Nanobody mutations against the Sphingobacterium esterase EstA

The surface that this nanobody covers on EstA, a triacylglycerol esterase/lipase of the alpha/beta hydrolase family from Sphingobacterium, consists mostly of loops, bordered by parts of helices and a strand. All structures and binding effects described here are computed estimates, which only experiments could confirm.

Target sequence: MLKYPLILIHGTGAKDNTLFWGRIPKLLKELGINVFYGYTDAWGSIEDNAKLLQLRIEDIIHNTGAEKINLIAHSKGGIDARFLISTLQYGQKIASLTTISTPHHGTLIADYFLNNRTFQSSLAKRILPVLVKIFGDNNPNIYNVINELSINYMESFNQNNLNDPLVYYNSYASAMASKKDDFLYSWAYQYLIKNAGENDGLVPVKSAVWGDKFQLFTDSSRGISHGEITDIKRRKIGAFDIPEIYRKITHDLSKNGF

Starting nanobody: QVQLQESGGGLVQAGGSLRLSCAASGYSVSNLIVGWYRQAPGKEREFVAAIYTDGSTSYADSVKGRFTISRDNAKNTVYLQMNSLKPEDTAVYYCAARDVKRPGSSYWGQGTQVTVSS

A model of the two together, with the target as the first chain:
């Protein structure tokens, strides 16, 4: 059981529901953890999502009386949280930030799309913003979000968003063993394996390393894709029962006084 | 139990210098990440500087080049040397620490007032 409430923070293109988080919220509640969603936008900017997260945390603190909050963030959600802690100087209300598959150093997939003629065409710029409105975001901007995940953007972001020394940062990643592990990520996996190394089909393992502690979840026979680490498929992935990864993460936090 | 005690605050004219001290007791400062925070009247507490167990340091942009954090393991004390002080540096300064062996454990001092007159 954790000392502080836990907020699950989704990444780009995801939502706060069991469709994306699978069995994880139920497992964590059964462990006696006070679990909440972050209520950020699927296609919101880092700054906009960090402000939404700040308001959400203030509401949770008000309703629970908690002194601090534990954060578990997937993908871009970890970058949103870092902006909250650093630029918005909200670290005094944050006990820990656990990032899972967060591109702390960007991903070449973002750089690929920023330079892609089809993605940058006048037609795509007219259509894609309309399509992302189905997520119901407050101020969506798909092109801005992709730019925020680029190598150069994250280099500058890291220089301007230093860790708060009183916040415990730890990071996790997954990796695919082959393109066959998840067809949705097959192309991106192959692009990244050639150009950036071991990866989960969107984020290189090297980009996911941050903070005091890091652990990789993968297996040579069958790895775990970027999406699979959220339990979206709601079944065993190779040797892994995905909710058990979150049991381990929260157990380790509890042992460290979180 | 770790205790932190700040000292060295006071009144100083703009352009002057002060050195703050954070004496740790009950635990070795070599196993602590130690930071300085400040809170001006009517504002949120903000990060100033930190020193990590490996000796590396970090600084808020507003104080880079003017403030220096250091550690003396023999005296179990962390220092904040504040040069070229400005009126906007006026605040209560707090020492805070996090235990690297048990990272959920953090500690705060009671604070020391720094006042910079124009």
């Amino acid at each position: 059981m954790l000392k502080y409430p836990l907020i699950l923070i989704h990444g780009t293109g995801a939502k706060d529901n069991t469709l994306f988080w699978g069995r994880i919220p139920k497992l964590l509640k059964e462990l006696g953890i006070n679990v909440f969603y972050g209520y950020t936008d699927a296609w919101g900017s880092i700054e906009d999502n960090a402000k939404l997260l700040q308001l959400r945390i203030e509401d949770i603190i008000h309703n629970t009386g908690a002194e601090k909050i534990n954060l578990i963030a997937h993908s871009k959600g970890g970058i949103d949280a870092r902006f909250l802690i650093s630029t918005l100087q909200y670290g005094q209300k944050i006990a820990s930030l656990t990032t899972i598959s967060t591109p702390h150093h960007g991903t070449l997939i973002a750089d690929y799309f920023l330079n892609n003629r089809t993605f940058q065409s006048s037609l795509a710029k007219r259509i894609l913003p309309v399509l992302v409105k189905i997520f119901g975001d407050n101020n969506p901007n798909i092109y801005n979000v992709i730019n925020e995940l680029s190598i150069n953007y994250m280099e500058s972001f890291n220089q301007n968003n230093l860790n708060d020394p009183l916040v415990y940062y730890n990071s996790y990643a997954s990796a695919m063993a082959s393109k066959k592990d998840d067809f949705l990520y097959s192309w991106a996996y192959q692009y990244l394996i050639k150009n950036a190394g071991e990866n989960d089909g969107l984020v290189p393992v090297k980009s996911a390393v941050w903070g005091d502690k890091f652990q990789l979840f993968t297996d040579s026979s069958r790895g775990i894709s970027h999406g699979e680490i959220t339990d979206i498929k709601r079944r065993k992935i190779g040797a892994f029962d995905i909710p058990e990864i979150y049991r381990k993460i929260t157990h380790d936090l509890s042992k460290n006084g979180f | 139990q770790v205790q932190l005690q700040e000292s060295g605050g006071g009144l100083v004219q703009a352009g002057g210098s002060l050195r703050l001290s954070c004496a740790a007791s009950g635990y070795s400062v070599s196993n602590l990440i130690v930071g300085w925070y400040r809170q001006a009247p009517g504002k949120e507490r903000e990060f100033v500087a930190a020193i990590y167990t490996d000796g590396s340091t970090s600084y808020a942009d507003s104080v880079k080049g003017r403030f220096t954090i250091s550690r003396d393991n023999a005296k179990n004390t962390v220092y904040l040397q504040m040069n070229s002080l400005k009126p906007e540096d006026t605040a209560v300064y707090y020492c805070a620490a996090r235990d690297v062996k048990r990272p959920g454990s953090s500690y705060w001092g009671q604070g020391t007032q720094v006042t910079v007159s124009s």

Residues are numbered sequentially along each chain, without an antibody numbering scheme. In the starting model, the target loop carrying D164, P165 and L166 lies against the nanobody's framework and its three variable loops, CDR1, CDR2 and CDR3. CDR3 also reaches the target's Y168, D212, N256 and F258, while the framework meets its Q92. Each design is made from the best design so far, initially the starting nanobody, and is compared with it.

1. G104Q, in CDR3, is predicted to be harmful. The original glycine forms a backbone-to-backbone hydrogen bond with the target's N256, and with glutamine the nanobody has no reliably modelled position on the target. Such a bond requires the two main chains to approach closely, so a side chain as long as glutamine's may be hard to accommodate. The mutation is dropped.

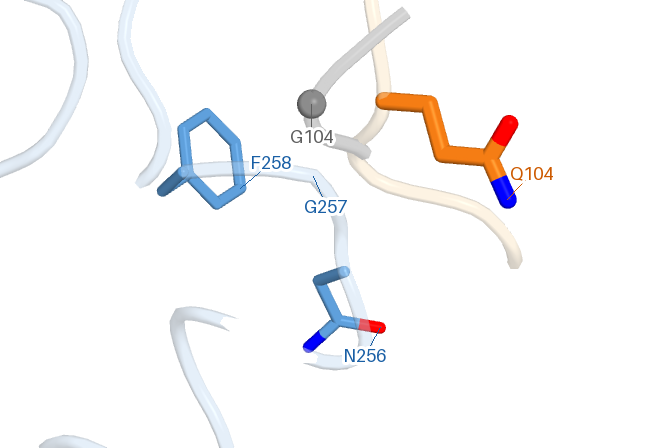
G104Q beside the target's N256, G257 and F258, with the old side chain in gray, the new one in orange and target residues in blue. In every panel, a dashed line is a polar contact in that particular model; the description keeps to bonds found in a majority of the models.

2. At the same position, G104H is computed to be strongly unfavorable. In place of the glycine and its backbone bond to the target's N256 there is now a rigid ring, and the binding arrangement becomes uncertain. Histidine has fewer ways than glutamine to bend away from an obstacle, which could account for the larger penalty. Glycine stays.

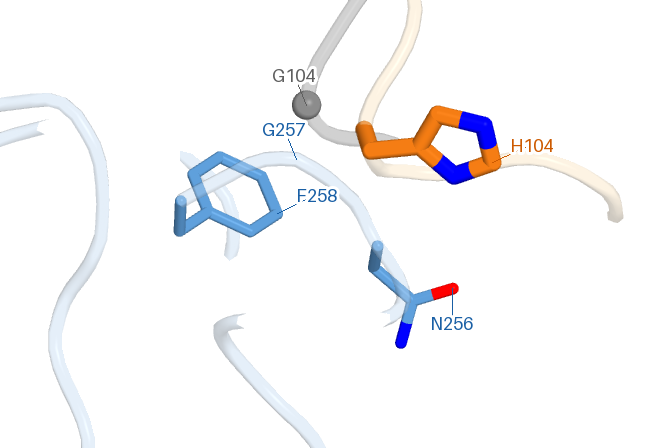
G104H with the target's N256, G257 and F258.

3. Three CDR3 mutations together, A97G, G104D and S106W, are expected to hurt badly. Beforehand, A97 only grazes the target's L166, G104 bonds to N256, and S106 lightly brushes K68 and L166. The variant yields no dependable complex. It makes the loop more flexible, puts a charge beside the backbone bond and adds a large ring, and these effects cannot be separated here. None of the three is kept.

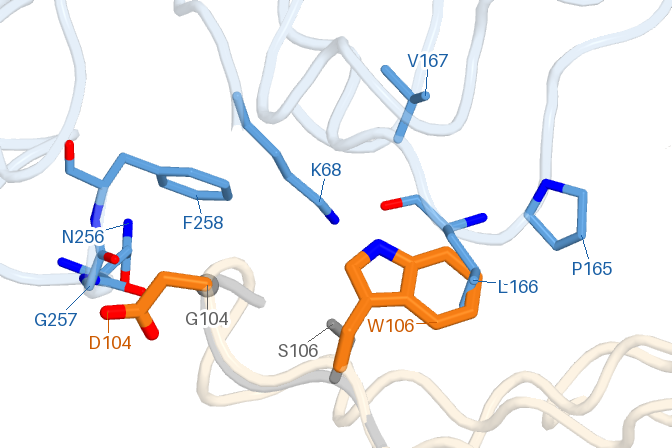
S106W and G104D, overlaid on the earlier pose, near the target's K68, L166, N256 and F258.

4. S106W on its own is predicted to be damaging. The light contact of this CDR3 serine with the target's K68 and L166 might suggest room to fill, yet with tryptophan the model no longer settles on a binding mode. The space is probably too small for an indole ring. The penalty is milder than in design 3, which suggests that one or both of the other mutations there added to it. Serine is retained.

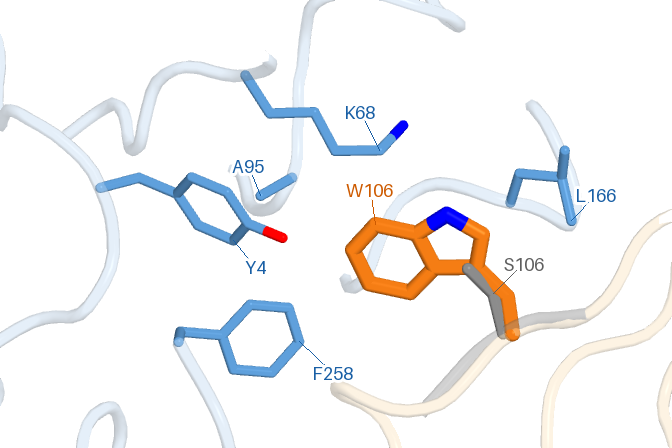
S106W among the target's Y4, K68, A95, L166 and F258.

5. Combining Y52V in CDR2 with A96Y and R98I in CDR3 is predicted to be highly deleterious. Y52 makes only glancing contact with the target's N163 and P165, and A96 rests against L166. R98 does much more: it hydrogen-bonds to the backbone of P165, lies against L166 and Y168, and forms a salt bridge with D212. Isoleucine can supply neither polar interaction, and tyrosine may crowd L166, but no single cause can be assigned. The variant cannot be placed with confidence and is discarded.

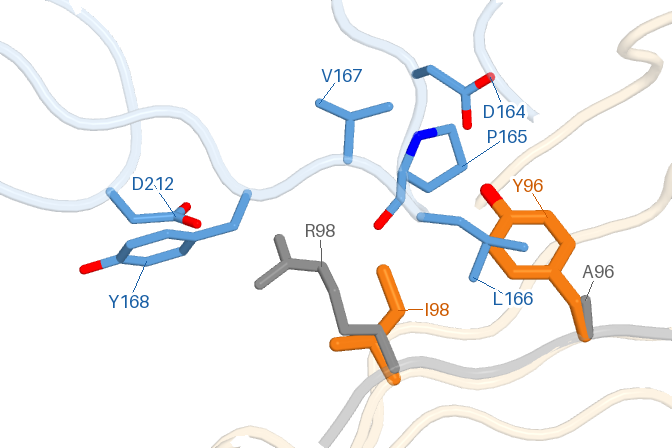
R98I and A96Y, overlaid on the earlier pose, with the target's P165, L166, Y168 and D212.

6. P103L, in CDR3, is expected to hurt severely. The proline nestles against the target's Y168, N256 and F258, whereas the leucine variant has no well-defined interface. Both residues are nonpolar, so hydrophobicity alone appears insufficient. Proline's compact ring sits well against aromatic side chains and also restricts the backbone, perhaps positioning the neighboring residue for its bond to N256. Proline stays.

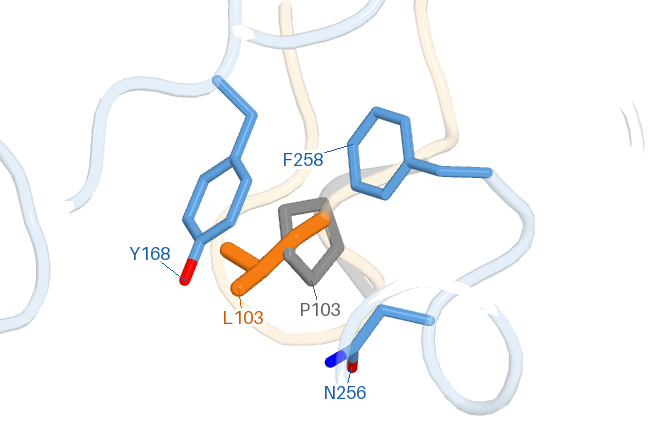
P103L facing the target's Y168, N256 and F258.

7. The prediction for A96L, at the base of CDR3, is strongly unfavorable. Alanine's methyl group already meets the target's L166, and enlarging it to leucine leaves the complex without a trustworthy model. The binder's Y37, R98 and W108 also surround L166, so added bulk probably takes up space that the target's leucine needs. The same reasoning would apply to the tyrosine in design 5. The mutation is not kept.

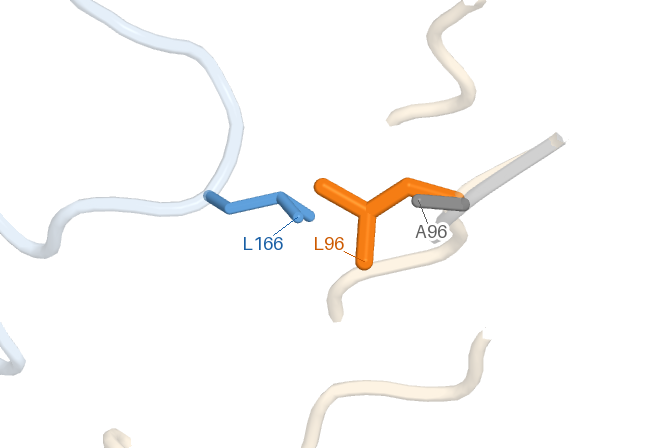
A96L, overlaid on the earlier pose, next to the target's L166.

8. Y52I and Y59R in CDR2, together with G104R in CDR3, are predicted to be very harmful. The tyrosines lie at the fringe of the interface, Y52 near the target's N163 and P165 and Y59 near L162, while G104 bonds to N256. No reliable arrangement emerges for the variant. A long arginine at 104 fits the pattern of designs 1 and 2, although the CDR2 mutations may share responsibility. The starting nanobody remains the best design so far.

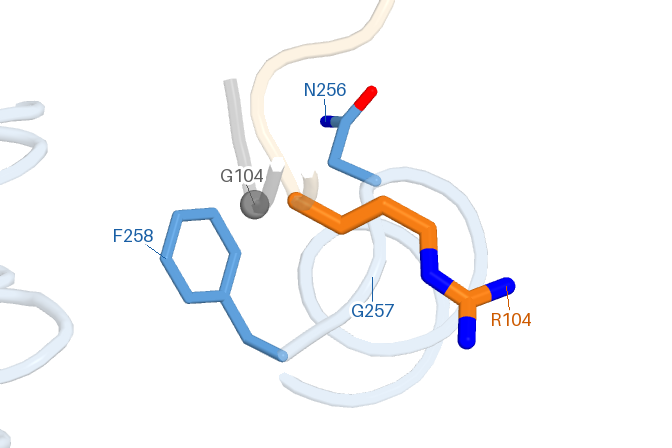
G104R, overlaid on the earlier pose, beside the target's N256, G257 and F258.

9. Y52W, in CDR2, is computed to be strongly favorable. Where tyrosine only skims the target's N163 and P165, tryptophan lies firmly against both. Its broader ring system probably spans a gap and offers a flat face to the proline, which the smaller valine and isoleucine of designs 5 and 8 would be unlikely to do. Elsewhere, the binder's F47 gains a backbone hydrogen bond to the target's Q89, and R98 comes against V167. This becomes the best design so far.

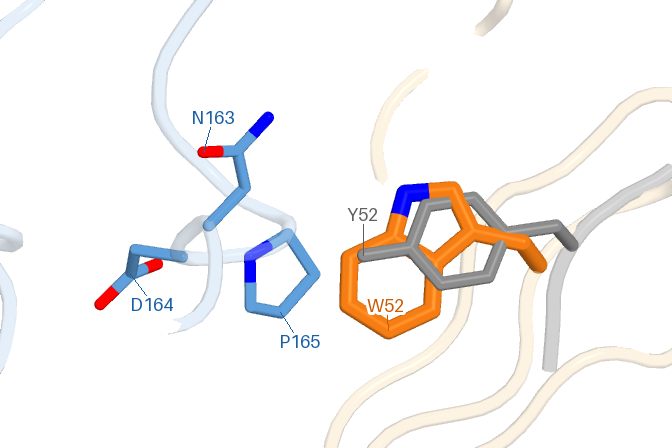
Y52W with the target's N163, D164 and P165.

10. G104A, in CDR3, is predicted to be beneficial. Alanine preserves the backbone bond to the target's N256 and adds packing against G257 and F258, although the binder's R98 loses its packing on V167. Set beside the glutamine and histidine results, this suggests a shallow space that takes a methyl group but little more. Alanine may also steady the loop by limiting its backbone freedom. The mutation is carried forward with Y52W.

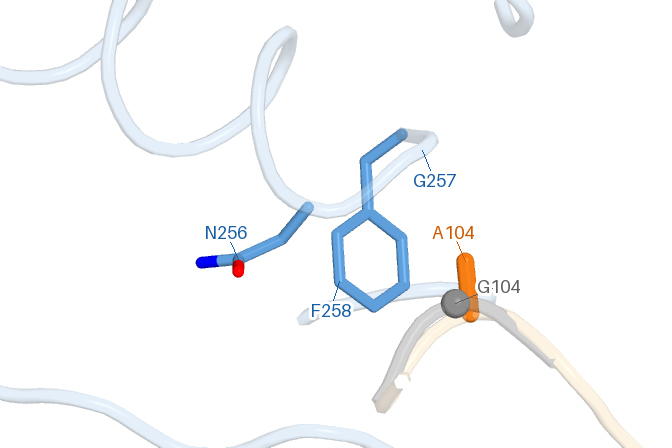
G104A alongside the target's N256, G257 and F258.

11. S58D, in CDR2, is predicted to be neutral. Serine and aspartate both rest against the target's L162, and the new carboxylate finds no charged partner. A hydrogen bond appears between the binder's R45 and the target's Q92, without appreciably changing the outcome. Position 58 seems able to hold either small polar residue. Design 10 remains the best design so far.

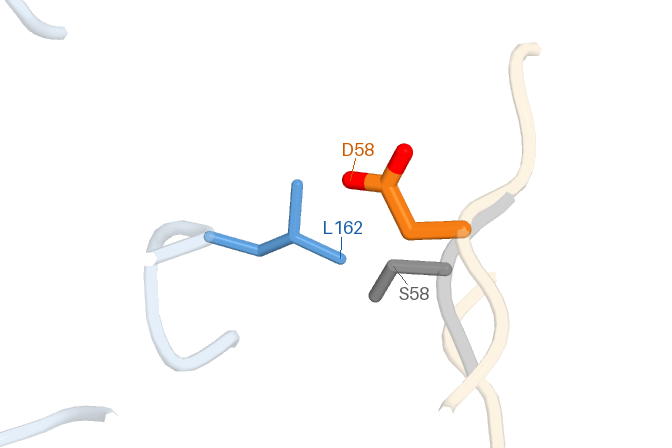
S58D next to the target's L162.

12. Similarly, S105N in CDR3 is predicted to be harmless, with no clear gain. Neither serine nor asparagine makes a lasting contact with the target, so little would be expected from the exchange. The binder's R45 again bonds to the target's Q92, and R98 regains its packing on V167, but these shifts bring no net advantage. The mutation is not adopted from this design.

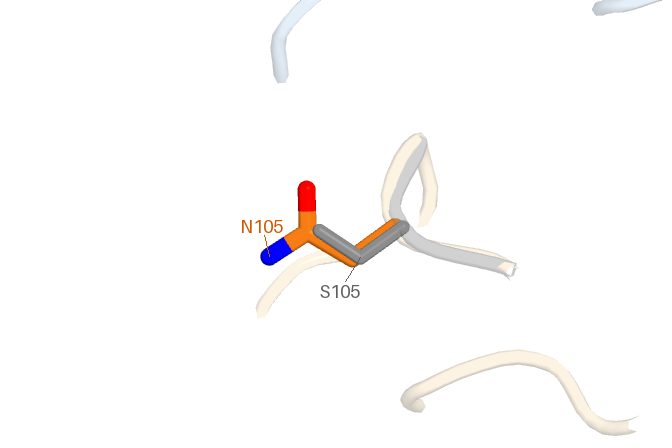
S105N, with no target residue close enough to be drawn.

13. I33F in CDR1, with R98S and P103L in CDR3, is predicted to be severely damaging. In the best design so far, I33 sits against the target's P165, R98 bonds to the backbone of P165 and V167 and pairs with D212, and P103 meets Y168, N256 and F258. The variant's placement is uncertain. P103L was already costly alone, and serine lacks arginine's reach and charge, so little can be concluded about I33F. All three are dropped.

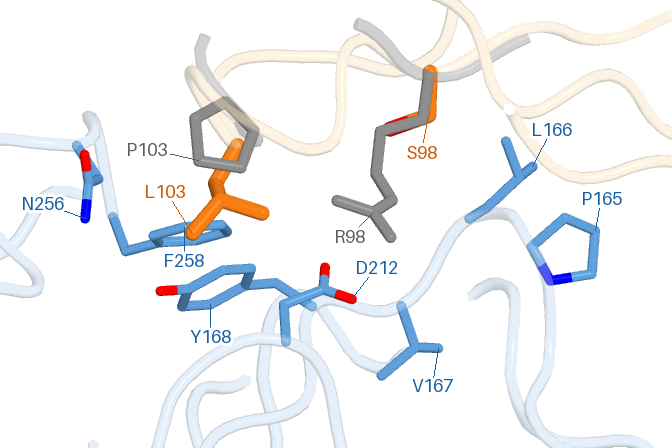
P103L and R98S, overlaid on the earlier pose, with the target's P165, Y168, D212, N256 and F258.

14. The set of I33M in CDR1 and P103N and S106M in CDR3 is computed to be highly unfavorable. The original residues touch the target at P165, at the patch around Y168 and F258, and faintly at K68 and L166, respectively. No convincing complex is obtained after the exchange. Losing the proline ring is a plausible cause, given design 6, but either methionine could contribute. Design 10 stands.

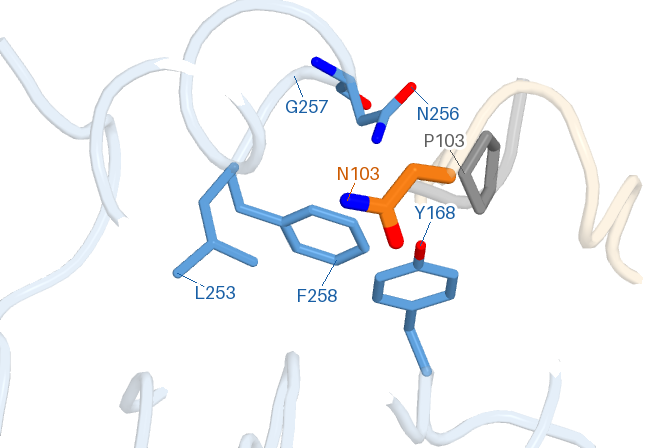
P103N, overlaid on the earlier pose, near the target's Y168, N256, G257 and F258.

15. S58D in CDR2, joined by S105N and S106T in CDR3, is expected to help. D58 keeps the contact with the target's L162, and N105 still has no steady partner. Threonine at 106 turns serine's marginal touch into packing against the target's L166, and the binder's R98 again meets V167. Since the first two mutations were each neutral on this background, threonine's extra methyl group is the likeliest source of the gain. It is not tested alone, however, so a joint effect remains possible. All three are carried forward.

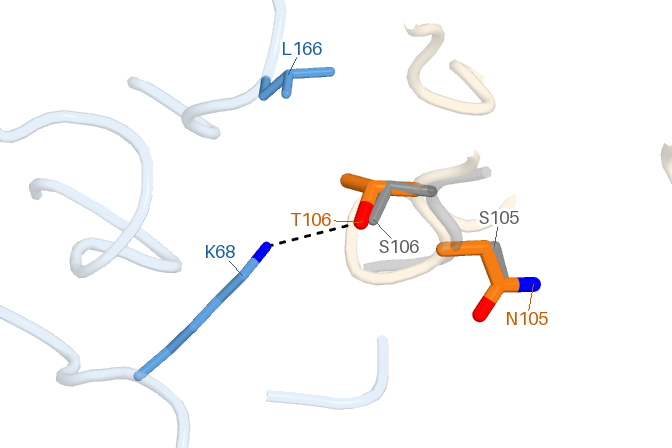
S106T and S105N, with the target's K68 and L166.

16. R98L, in CDR3, is predicted to be strongly deleterious. Arginine lays its aliphatic stem against the target's L166 and V167, hydrogen-bonds to the backbone of P165 and V167, and forms the salt bridge with D212. Leucine could imitate only the stem, and the variant has no reliable binding mode. This single mutation suggests that the charged, hydrogen-bonding tip matters, consistent with the isoleucine and serine in designs 5 and 13. Arginine is retained.

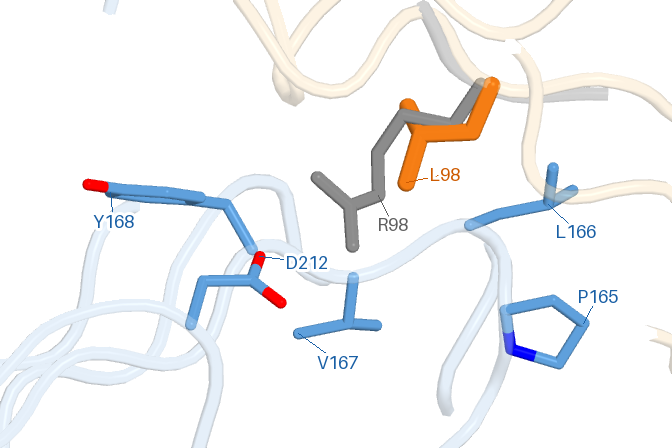
R98L, overlaid on the earlier pose, with the target's P165, L166, V167 and D212.

17. T106L, in CDR3, is expected to hurt. Leucine and threonine both lie against the target's L166, so the contacts do not explain the difference. Together with the tryptophan result, it may mean that the site suits a compact side chain better than a larger hydrophobic one. Threonine stays.

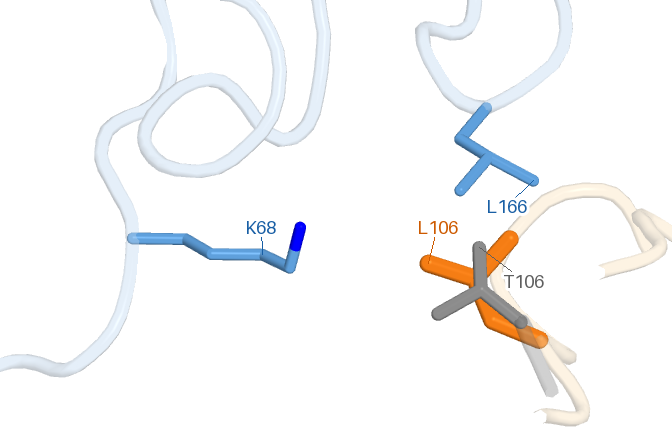
T106L near the target's K68 and L166.

The best design overall is design 15, which carries Y52W, S58D, G104A, S105N and S106T. Its interface is modelled with confidence, and its predicted binding is far better than that of the starting nanobody.

Final nanobody: QVQLQESGGGLVQAGGSLRLSCAASGYSVSNLIVGWYRQAPGKEREFVAAIWTDGSTDYADSVKGRFTISRDNAKNTVYLQMNSLKPEDTAVYYCAARDVKRPANTYWGQGTQVTVSS

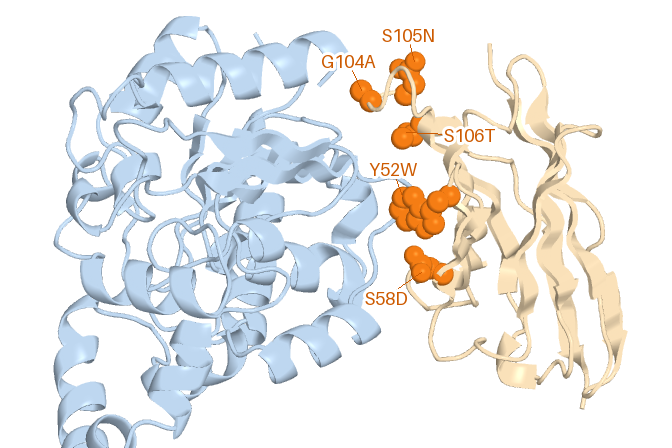
The final complex, with the target in pale blue, the nanobody in pale orange and the side chains that differ from the start as orange spheres.

The predictions favor a binder that closely encloses the target's P165 and L166. The binder's I33, F47, A50 and W52 gather around P165, with the broad tryptophan ring preferred to tyrosine at 52. L166 is best met by a small alanine at 96 and a compact residue such as threonine at 106, alongside Y37 and W108. Framework hydrogen bonds from Y37 to the target's D164, R45 to Q92 and the F47 backbone to Q89 complete this face, although these positions are never varied.

In CDR3, the predictions also favor arginine at 98, to engage the target's loop backbone and D212, proline at 103 against Y168 and F258, and alanine at 104, where the backbone bonds to N256. Positions 58 and 105 tolerate the small polar exchanges tried. The changes to avoid, by these computations, are replacing R98 or P103 and putting bulky side chains at 96, 104 or 106.